The minor capsid protein presents a mixed chemical problem: hydrophobic side chains from its N-terminal segment, strands and loops share one site with exposed backbone, polar groups and several glutamates. A binder has to cover the nonpolar surface while compensating the polar groups it takes away from water.

Target sequence: MLKFPKNAAKQTITLKKYLGEDDGDGFYPEPEYATPVQIDHVVFQPETIYQGTNNDRQIVASAVVFLYANVSSPMPKLTQDNLQSIIAFEGHEYTLERLVDNRQPFSNELFSYELEVL

Starting 72-residue helical minibinder: NLEEKYEKISEIIARLMLMRSRPARKIVRALLEVLKSGGSEEAIKDLKELAKKESTEEIEEAVKEFEEVLKQ

Folding the sequences together gives this model.
């Protein structure tokens, strides 16, 4: 089983999980978020990610956050339904744009999430 | 044994992540694809091509160690 070393994951984020939209007060759908949770033992790495072609590229991410199931605490359950979640790191807020889910080679157990944020 | 292999691979992944560089992160993703595929020749070829493109001493050493672990 792959295990990420805890001493290599020393950063902290706050996650506000996007739960979808509610009906609001009857006029506008509003985004609904879970209570913010501080997650310790993560890796936050700045990375500019572009998408597009023909010199019409757009920035789609400015960082990647790595959560490792064996060390990040608490470990959230994330799916594609949680895109638009808000991640806070060092006084800045980011929006979750893409989620990558990495599994162990011989089981369906989670190894890591890669959170591409903008 | 298999658990010793994963301990070695986990150390290689951490060493690459500690480089804090986009090339190293690309290599880690390619390593994970090799493992996910059960060591397919196609995934190993893709890893080696990426390692040549993003060549540093640390990346070359990490990929060599990974290949040696897969042969055990």
């Amino acid at each position: 089983m792959l295990k990420f070393p805890k001493n290599a994951a020393k950063q902290t984020i706050t996650l506000k999980k996007y739960l979808g939209e509610d009906d609001g007060d009857g006029f506008y759908p509003e985004p609904e978020y879970a209570t913010p949770v501080q997650i310790d033992h993560v890796v936050f790495q700045p990375e500019t990610i572009y998408q597009g072609t023909n010199n019409d590229r757009q920035i789609v991410a400015s960082a990647v956050v790595f959560l490792y199931a064996n060390v990040s605490s608490p470990m959230p359950k994330l799916t594609q339904d949680n895109l638009q979640s808000i991640i806070a790191f060092e006084g800045h807020e980011y929006t979750l744009e893409r989620l990558v889910d990495n599994r162990q080679p011989f089981s369906n157990e989670l190894f890591s999430y890669e959170l591409e944020v903008l | 044994n298999l658990e010793e292999k994963y301990e070695k691979i986990s150390e290689i992944i951490a060493r690459l992540m500690l480089m804090r560089s986009r090339p190293a992160r690309k290599i880690v993703r390619a390593l994970l694809e090799v493992l996910k595929s059960g060591g397919s020749e196609e995934a190993i070829k893709d890893l080696k091509e990426l390692a040549k493109k993003e060549s540093t001493e640390e990346i070359e050493e990490a990929v060599k160690e990974f290949e040696e672990v897969l042969k055990q």

All structures here are computer models, and every effect on binding is predicted from them rather than measured. Each mutant is compared with the parent, the best design up to that point, and all swaps are in the binder.

## Mutant 1: S10A/R22E

S10A/R22E is predicted to bind worse than the starting design. In the parent, S10 on helix 1 hydrogen-bonds to the backbone of target K3, while R22 on helix 2 pairs with target E47 and bonds to the T48 backbone. The mutant cannot be placed reliably. Losing the hydroxyl and bringing an acid toward E47 are both plausible costs.

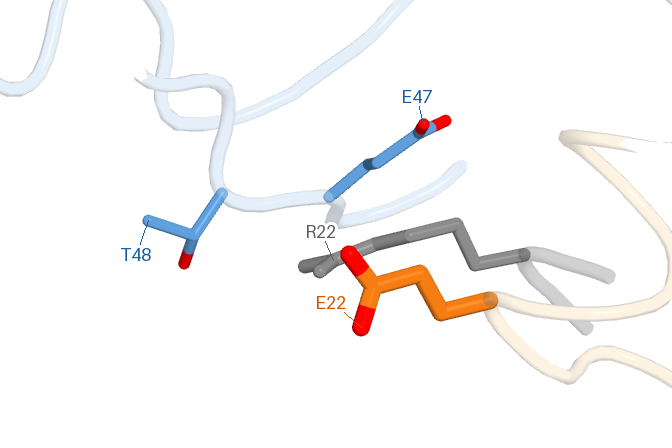
R22E beside target E47 and T48, with the old side chain gray, the new one orange and target residues blue. These views use one predicted model apiece and draw its polar contacts as dashes; a bond that most other predictions lack is treated as absent in the text.

## Mutant 2: Y6I/M17W

The predicted effect of Y6I/M17W is negative. On helix 1, Y6 lies against target M1, L2, P105 and F106, and M17 against F4 and F66. Isoleucine may cover too little surface, or tryptophan may be too bulky, but the mutant's position is too uncertain to tell.

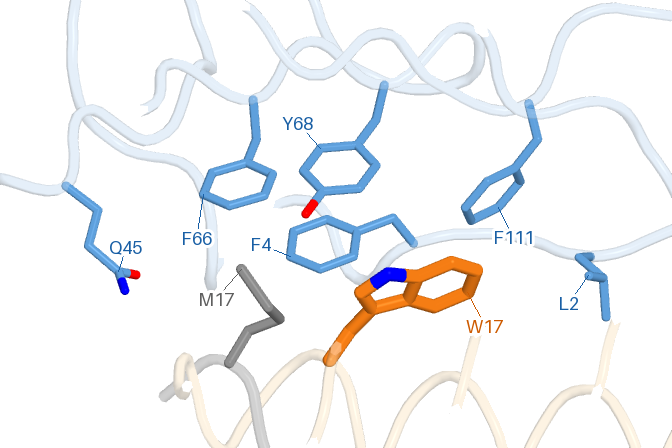
M17W among target F4, Q45, F66 and Y68.

## Mutant 3: R20G

R20G leaves predicted binding about the same, and the parent is kept. This loop arginine only grazes target Q11, V43 and Q45, and glycine still brushes Q45. Binder L2 loses target F106 and binder R29 its salt bridge to E116, apparently at little cost.

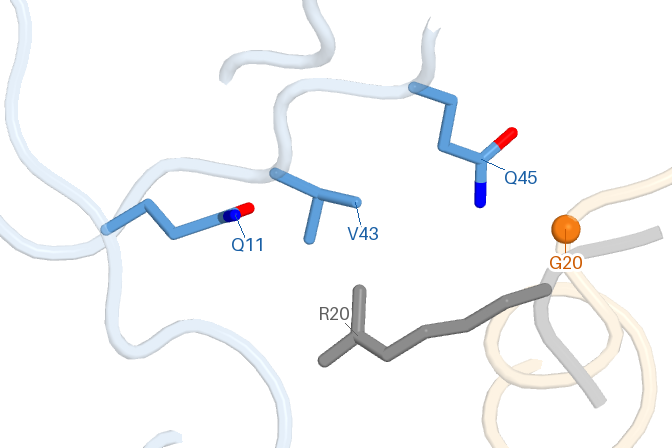
R20G near target Q11, V43 and Q45.

## Mutant 4: E3Y/R25F

With E3Y/R25F, predicted binding is worse. The parent's E3, on helix 1, hydrogen-bonds to the backbone of target M1. Its R25, on helix 2, bonds to target Q45, pairs with E47 and rests on F66. Phenylalanine cannot supply those polar interactions, but no dependable complex emerges, and either swap could be responsible.

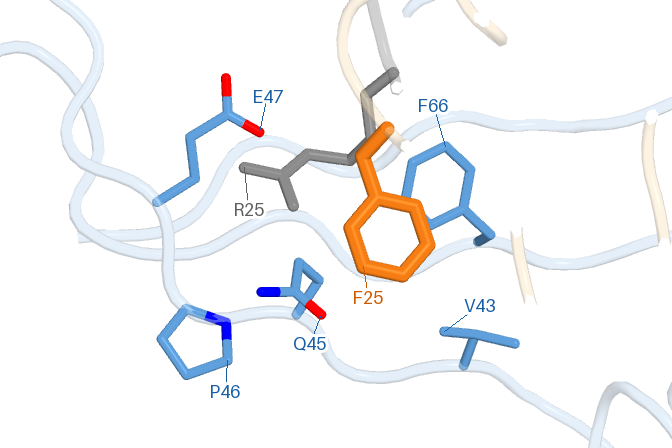
R25F with target Q45, E47 and F66.

## Mutant 5: E42D

E42D is predicted to be neutral and is not retained. Neither acid makes lasting contact with the target from this helix 3 position, so shortening the side chain probably leaves the interface undisturbed.

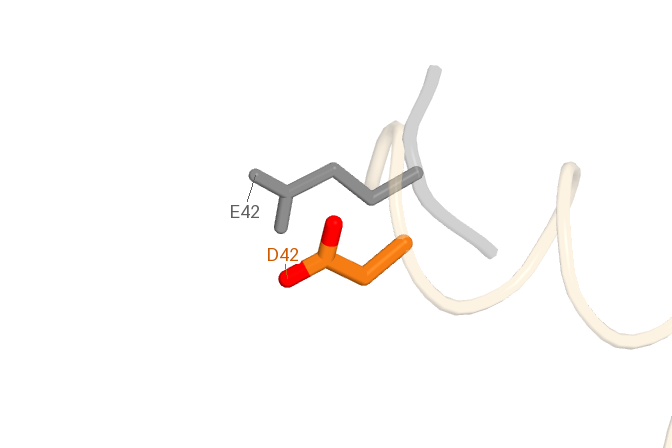
E42D, with no target residue close enough to show.

## Mutant 6: R25W

R25W is predicted to bind about as well as the parent, which stays. Tryptophan gives up the hydrogen bond to target Q45 and the salt bridge to E47, and lies across Q45, V64 and F66. Binder R22 loses its polar links to E47 and T48 but reaches target I49, binder I13 gains target F111, and binder L2 leaves F106. Added nonpolar contact may offset the lost polar bonds.

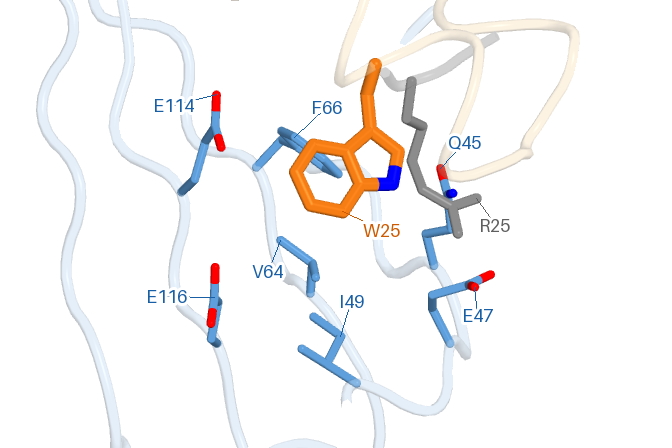
R25W with target Q45, E47, V64 and F66.

## Mutant 7: L2Y/R25I

L2Y/R25I has a negative predicted effect. In the parent, binder L2 touches target F106 from the start of helix 1, and R25 engages Q45, E47 and F66. Isoleucine offers neither arginine's charge nor tryptophan's broad face, which might matter, although the mutant has no trustworthy arrangement and L2Y may contribute.

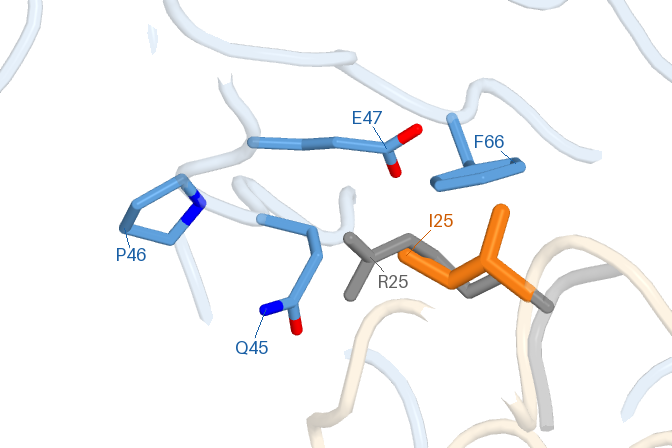
R25I beside target Q45, P46, E47 and F66.

## Mutant 8: S10V/A14D

S10V/A14D makes little predicted difference and is set aside. On helix 1, V10 trades the hydrogen bond to target K3 for contact with target L2, while D14 loses alanine's fit against P5 and merely skims L2 and K3. The binder shifts: its I13, M17 and L18 gain target L2, F111 and F4, respectively, as its L2 and Y6 lose contacts. These changes may roughly cancel.

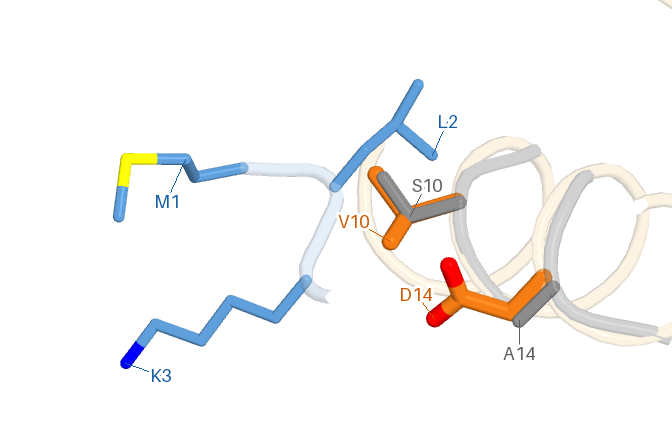
S10V/A14D near target M1, L2 and K3, with the old binder superimposed on the new pose.

## Mutant 9: E3I

E3I is predicted to bind worse. Isoleucine cannot replace glutamate's hydrogen bond to the backbone of target M1. This suggests that a polar side chain is useful here, though the mutant's binding geometry remains unresolved.

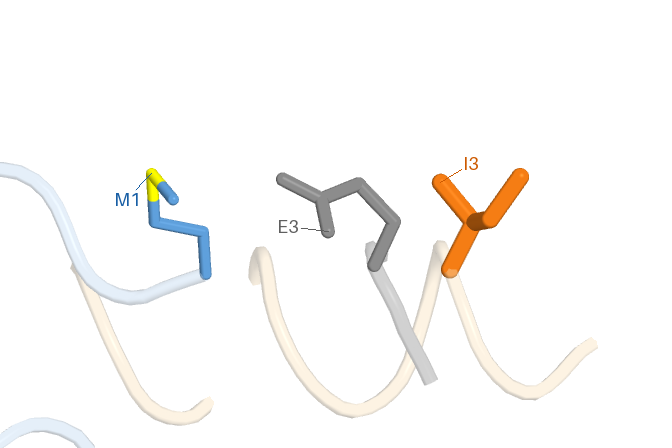
E3I next to target M1.

## Mutant 10: S10Q/R29W

For S10Q/R29W, the predicted effect is negative. The parent's S10 bonds to the target K3 backbone, and R29 on helix 2 forms salt bridges with target E114 and E116, despite the nearby positive charge of target R98. Removing those pairs or lengthening residue 10 could hurt, but the mutant settles into no convincing position.

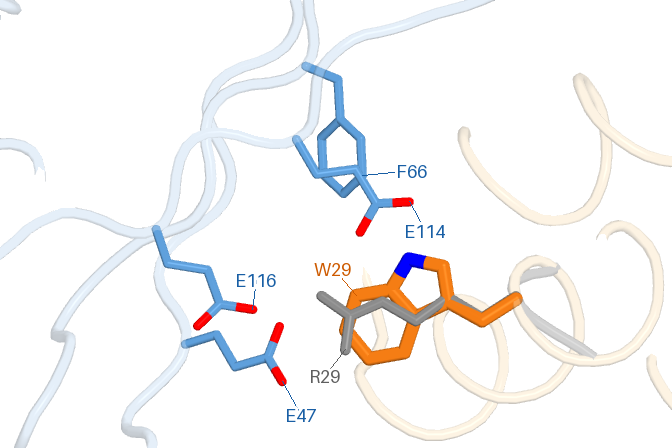
R29W with target E47, F66, E114 and E116, the mutant superimposed on the parent's pose.

## Mutant 11: L2F/Y6D

Predicted binding is essentially unchanged by L2F/Y6D, so the starting design remains the parent. F2 does not keep leucine's contact with target F106. D6 gives up target L2, P105 and F106 but stays against M1 and hydrogen-bonds to its backbone. That bond may compensate, even as binder R22 loses target T48 and binder L35 loses target L2.

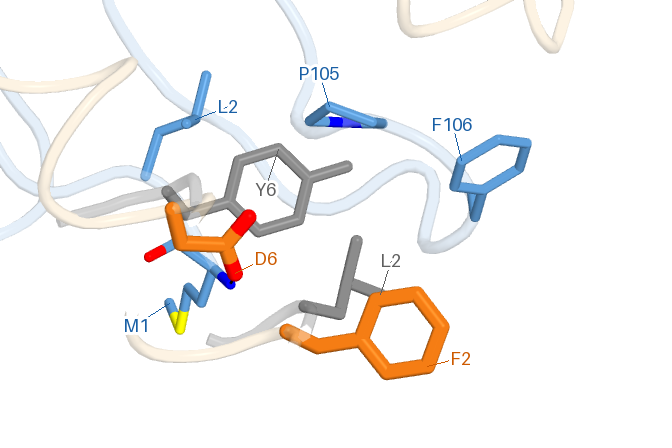
L2F/Y6D with target M1, L2, P105 and F106.

## Mutant 12: L2A/M17T

L2A/M17T is predicted to bind far better and becomes the parent. A2 has no persistent target contact, and T17 keeps methionine's partners, target F4 and F66. Binder I13 moves from target F4 to L2, while R25 gains target V64 and a salt bridge to E114. Smaller side chains may let the helices settle more favorably, but neither swap can be credited alone.

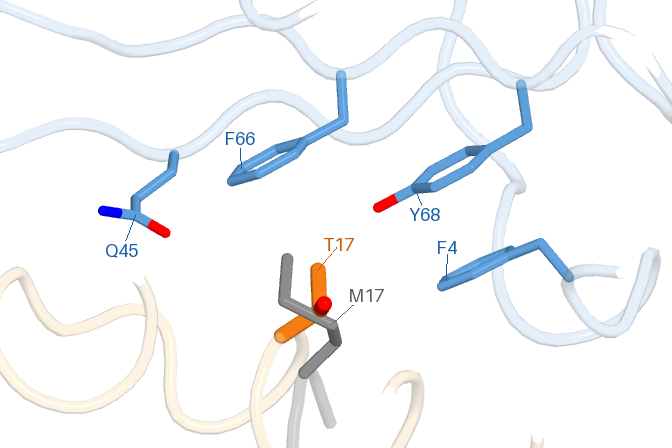
M17T among target F4, Q45, F66 and Y68.

## Mutant 13: L18A/R22P

The predicted effect of L18A/R22P is strongly negative. A18 on helix 1 no longer reaches target A8, and P22 touches E47 without a salt bridge. Binder I13 also loses target L2, and T17 loses F4. Diminished packing and lost charge pairing may both contribute.

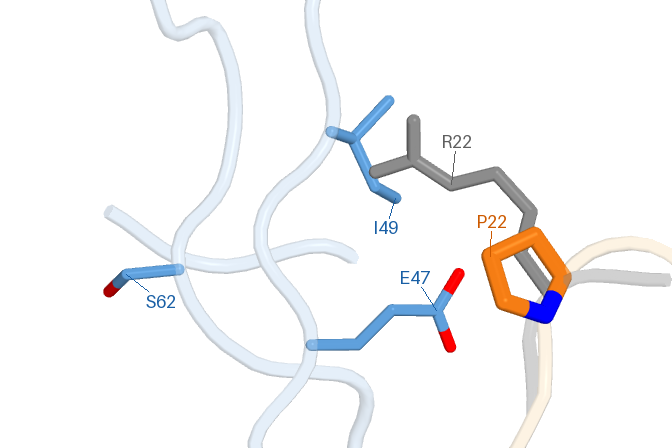
R22P near target E47, I49 and S62.

## Mutant 14: S10M/R22P

S10M/R22P is predicted to bind far worse. Methionine contacts target L2, K3, F4 and F111 but lacks serine's bond to the backbone, and binder I9 and I13 both lose target L2. Proline again removes the salt bridge to E47, so this pair does not separate the possible causes.

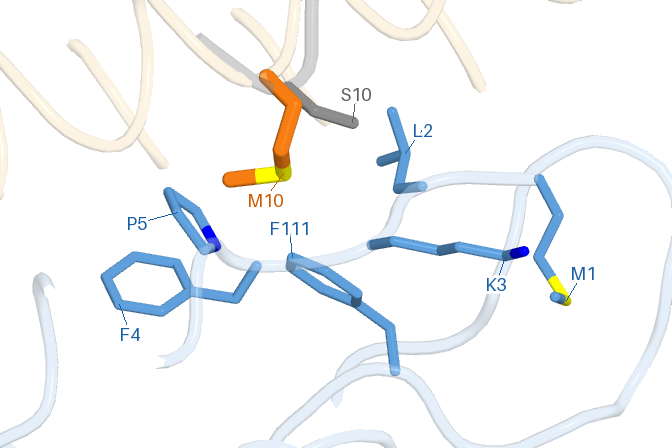
S10M with target L2, K3, F4 and F111.

## Mutant 15: R20Q/L32T

R20Q/L32T has a large negative predicted effect. Q20 keeps the loop against target Q45, whereas T32 on helix 2 loses leucine's contacts with N102 and F111 and only grazes R103. Binder T17 gains a backbone bond to Q45 but leaves F4, and R25 loses its E114 salt bridge and E116 packing. The smaller, more polar residue 32 is a plausible cause, though not an isolated one.

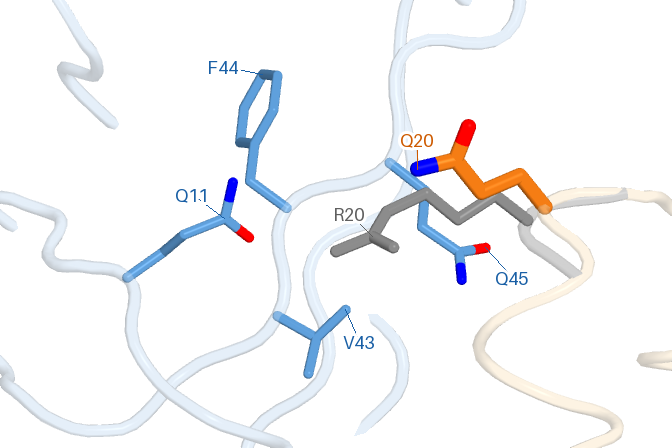
R20Q beside target Q11, V43, F44 and Q45.

## Mutant 16: L32P

L32P worsens predicted binding. Proline loses target N102 and F111, scarcely reaches P105 and may distort helix 2. Binder K36 picks up P105, but Y6 loses target L2 and R25 its packing against E116. Both replacements tried at position 32 are consistent with a need for leucine's nonpolar reach.

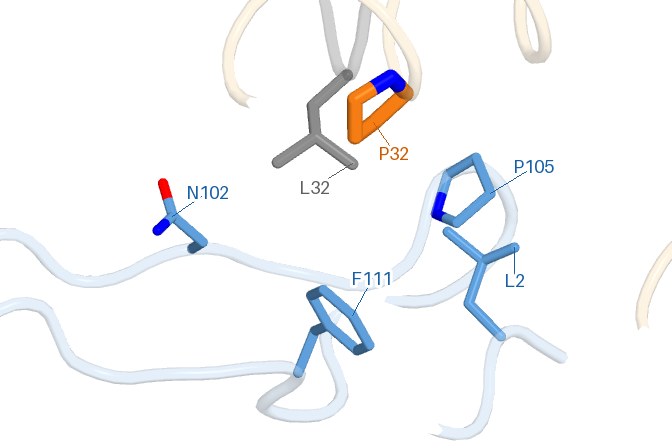
L32P with target L2, N102, P105 and F111.

## Mutant 17: S10M

On its own, S10M is predicted to bind far worse, so this swap is costly even without R22P. Methionine again exchanges the K3 hydrogen bond for contact with target L2, K3, F4 and F111, and binder I9 and I13 lose target L2. Binder T17 gains a backbone bond to Q45, while R25 loses packing against E116. The long side chain seems to gain contacts at its neighbors' expense.

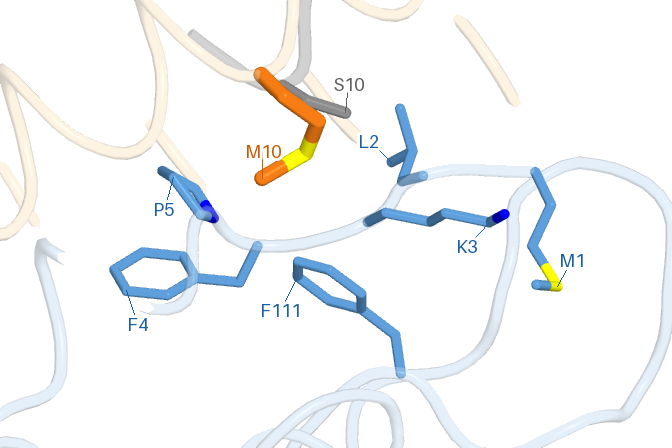
S10M amid target M1, L2, K3, F4, P5 and F111.

## Mutant 18: T17R

The predicted effect of T17R is strongly positive, and the swap is kept. Arginine retains target F4 and F66, adds V43 and hydrogen-bonds to Y68. Binder I13 regains F4 and the S21 backbone bonds to target Q45, although R29 loses its salt bridge to E116. Arginine probably suits this spot because its flexible hydrocarbon stem can follow the aromatic surface while its tip finds a polar partner.

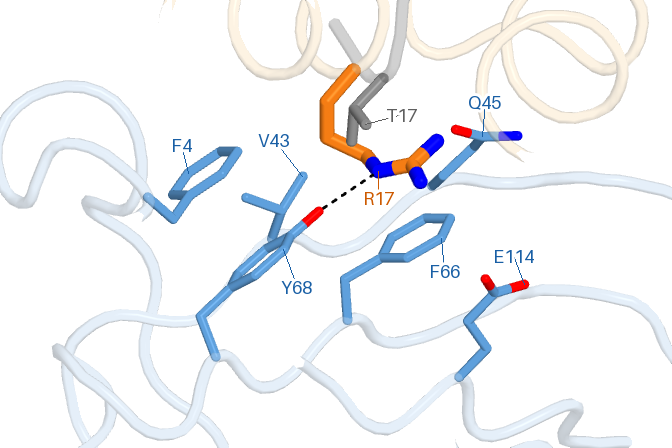
T17R among target F4, V43, F66 and Y68.

## The final design and what the predictions favor

The best design is L2A/M17R relative to the start. It is predicted to bind far better, with a confidently modelled interface.

Final sequence: NAEEKYEKISEIIARLRLMRSRPARKIVRALLEVLKSGGSEEAIKDLKELAKKESTEEIEEAVKEFEEVLKQ

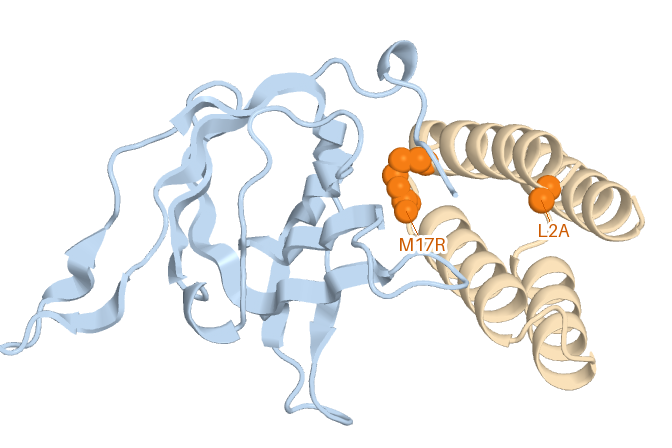
The whole final complex, with the target pale blue, the binder pale orange and the side chains from L2A/M17R as orange spheres.

Along helix 1, the predictions favor nonpolar contact from Y6, I9, I13, A14 and L18 over the target's N-terminal region. Position 17 does best with arginine, which combines packing against target F4 and F66 with a hydrogen bond to Y68. Position 10 favors a small residue, such as serine bonding to the target K3 backbone; valine is tolerated alongside A14D. Binder position 2 needs no large side chain.

In the loop, R20 hydrogen-bonds to target Q11 and the F44 backbone, and the S21 backbone to Q45, although R20 is dispensable in the starting design. On helix 2, the favored arrangement has R22 and R25 facing target E47, with R25 also reaching E114 and E116; tryptophan at 25 is a neutral alternative in the starting design. Binder L32 covers target N102 and F111, and L35 covers target L2 and P105.

The predictions argue against methionine at binder position 10, isoleucine at 3 and proline at 32. Less directly, since the evidence comes from paired swaps, they also disfavor removing the positive charge at 22 or 29 and shortening the leucines at 18 and 32.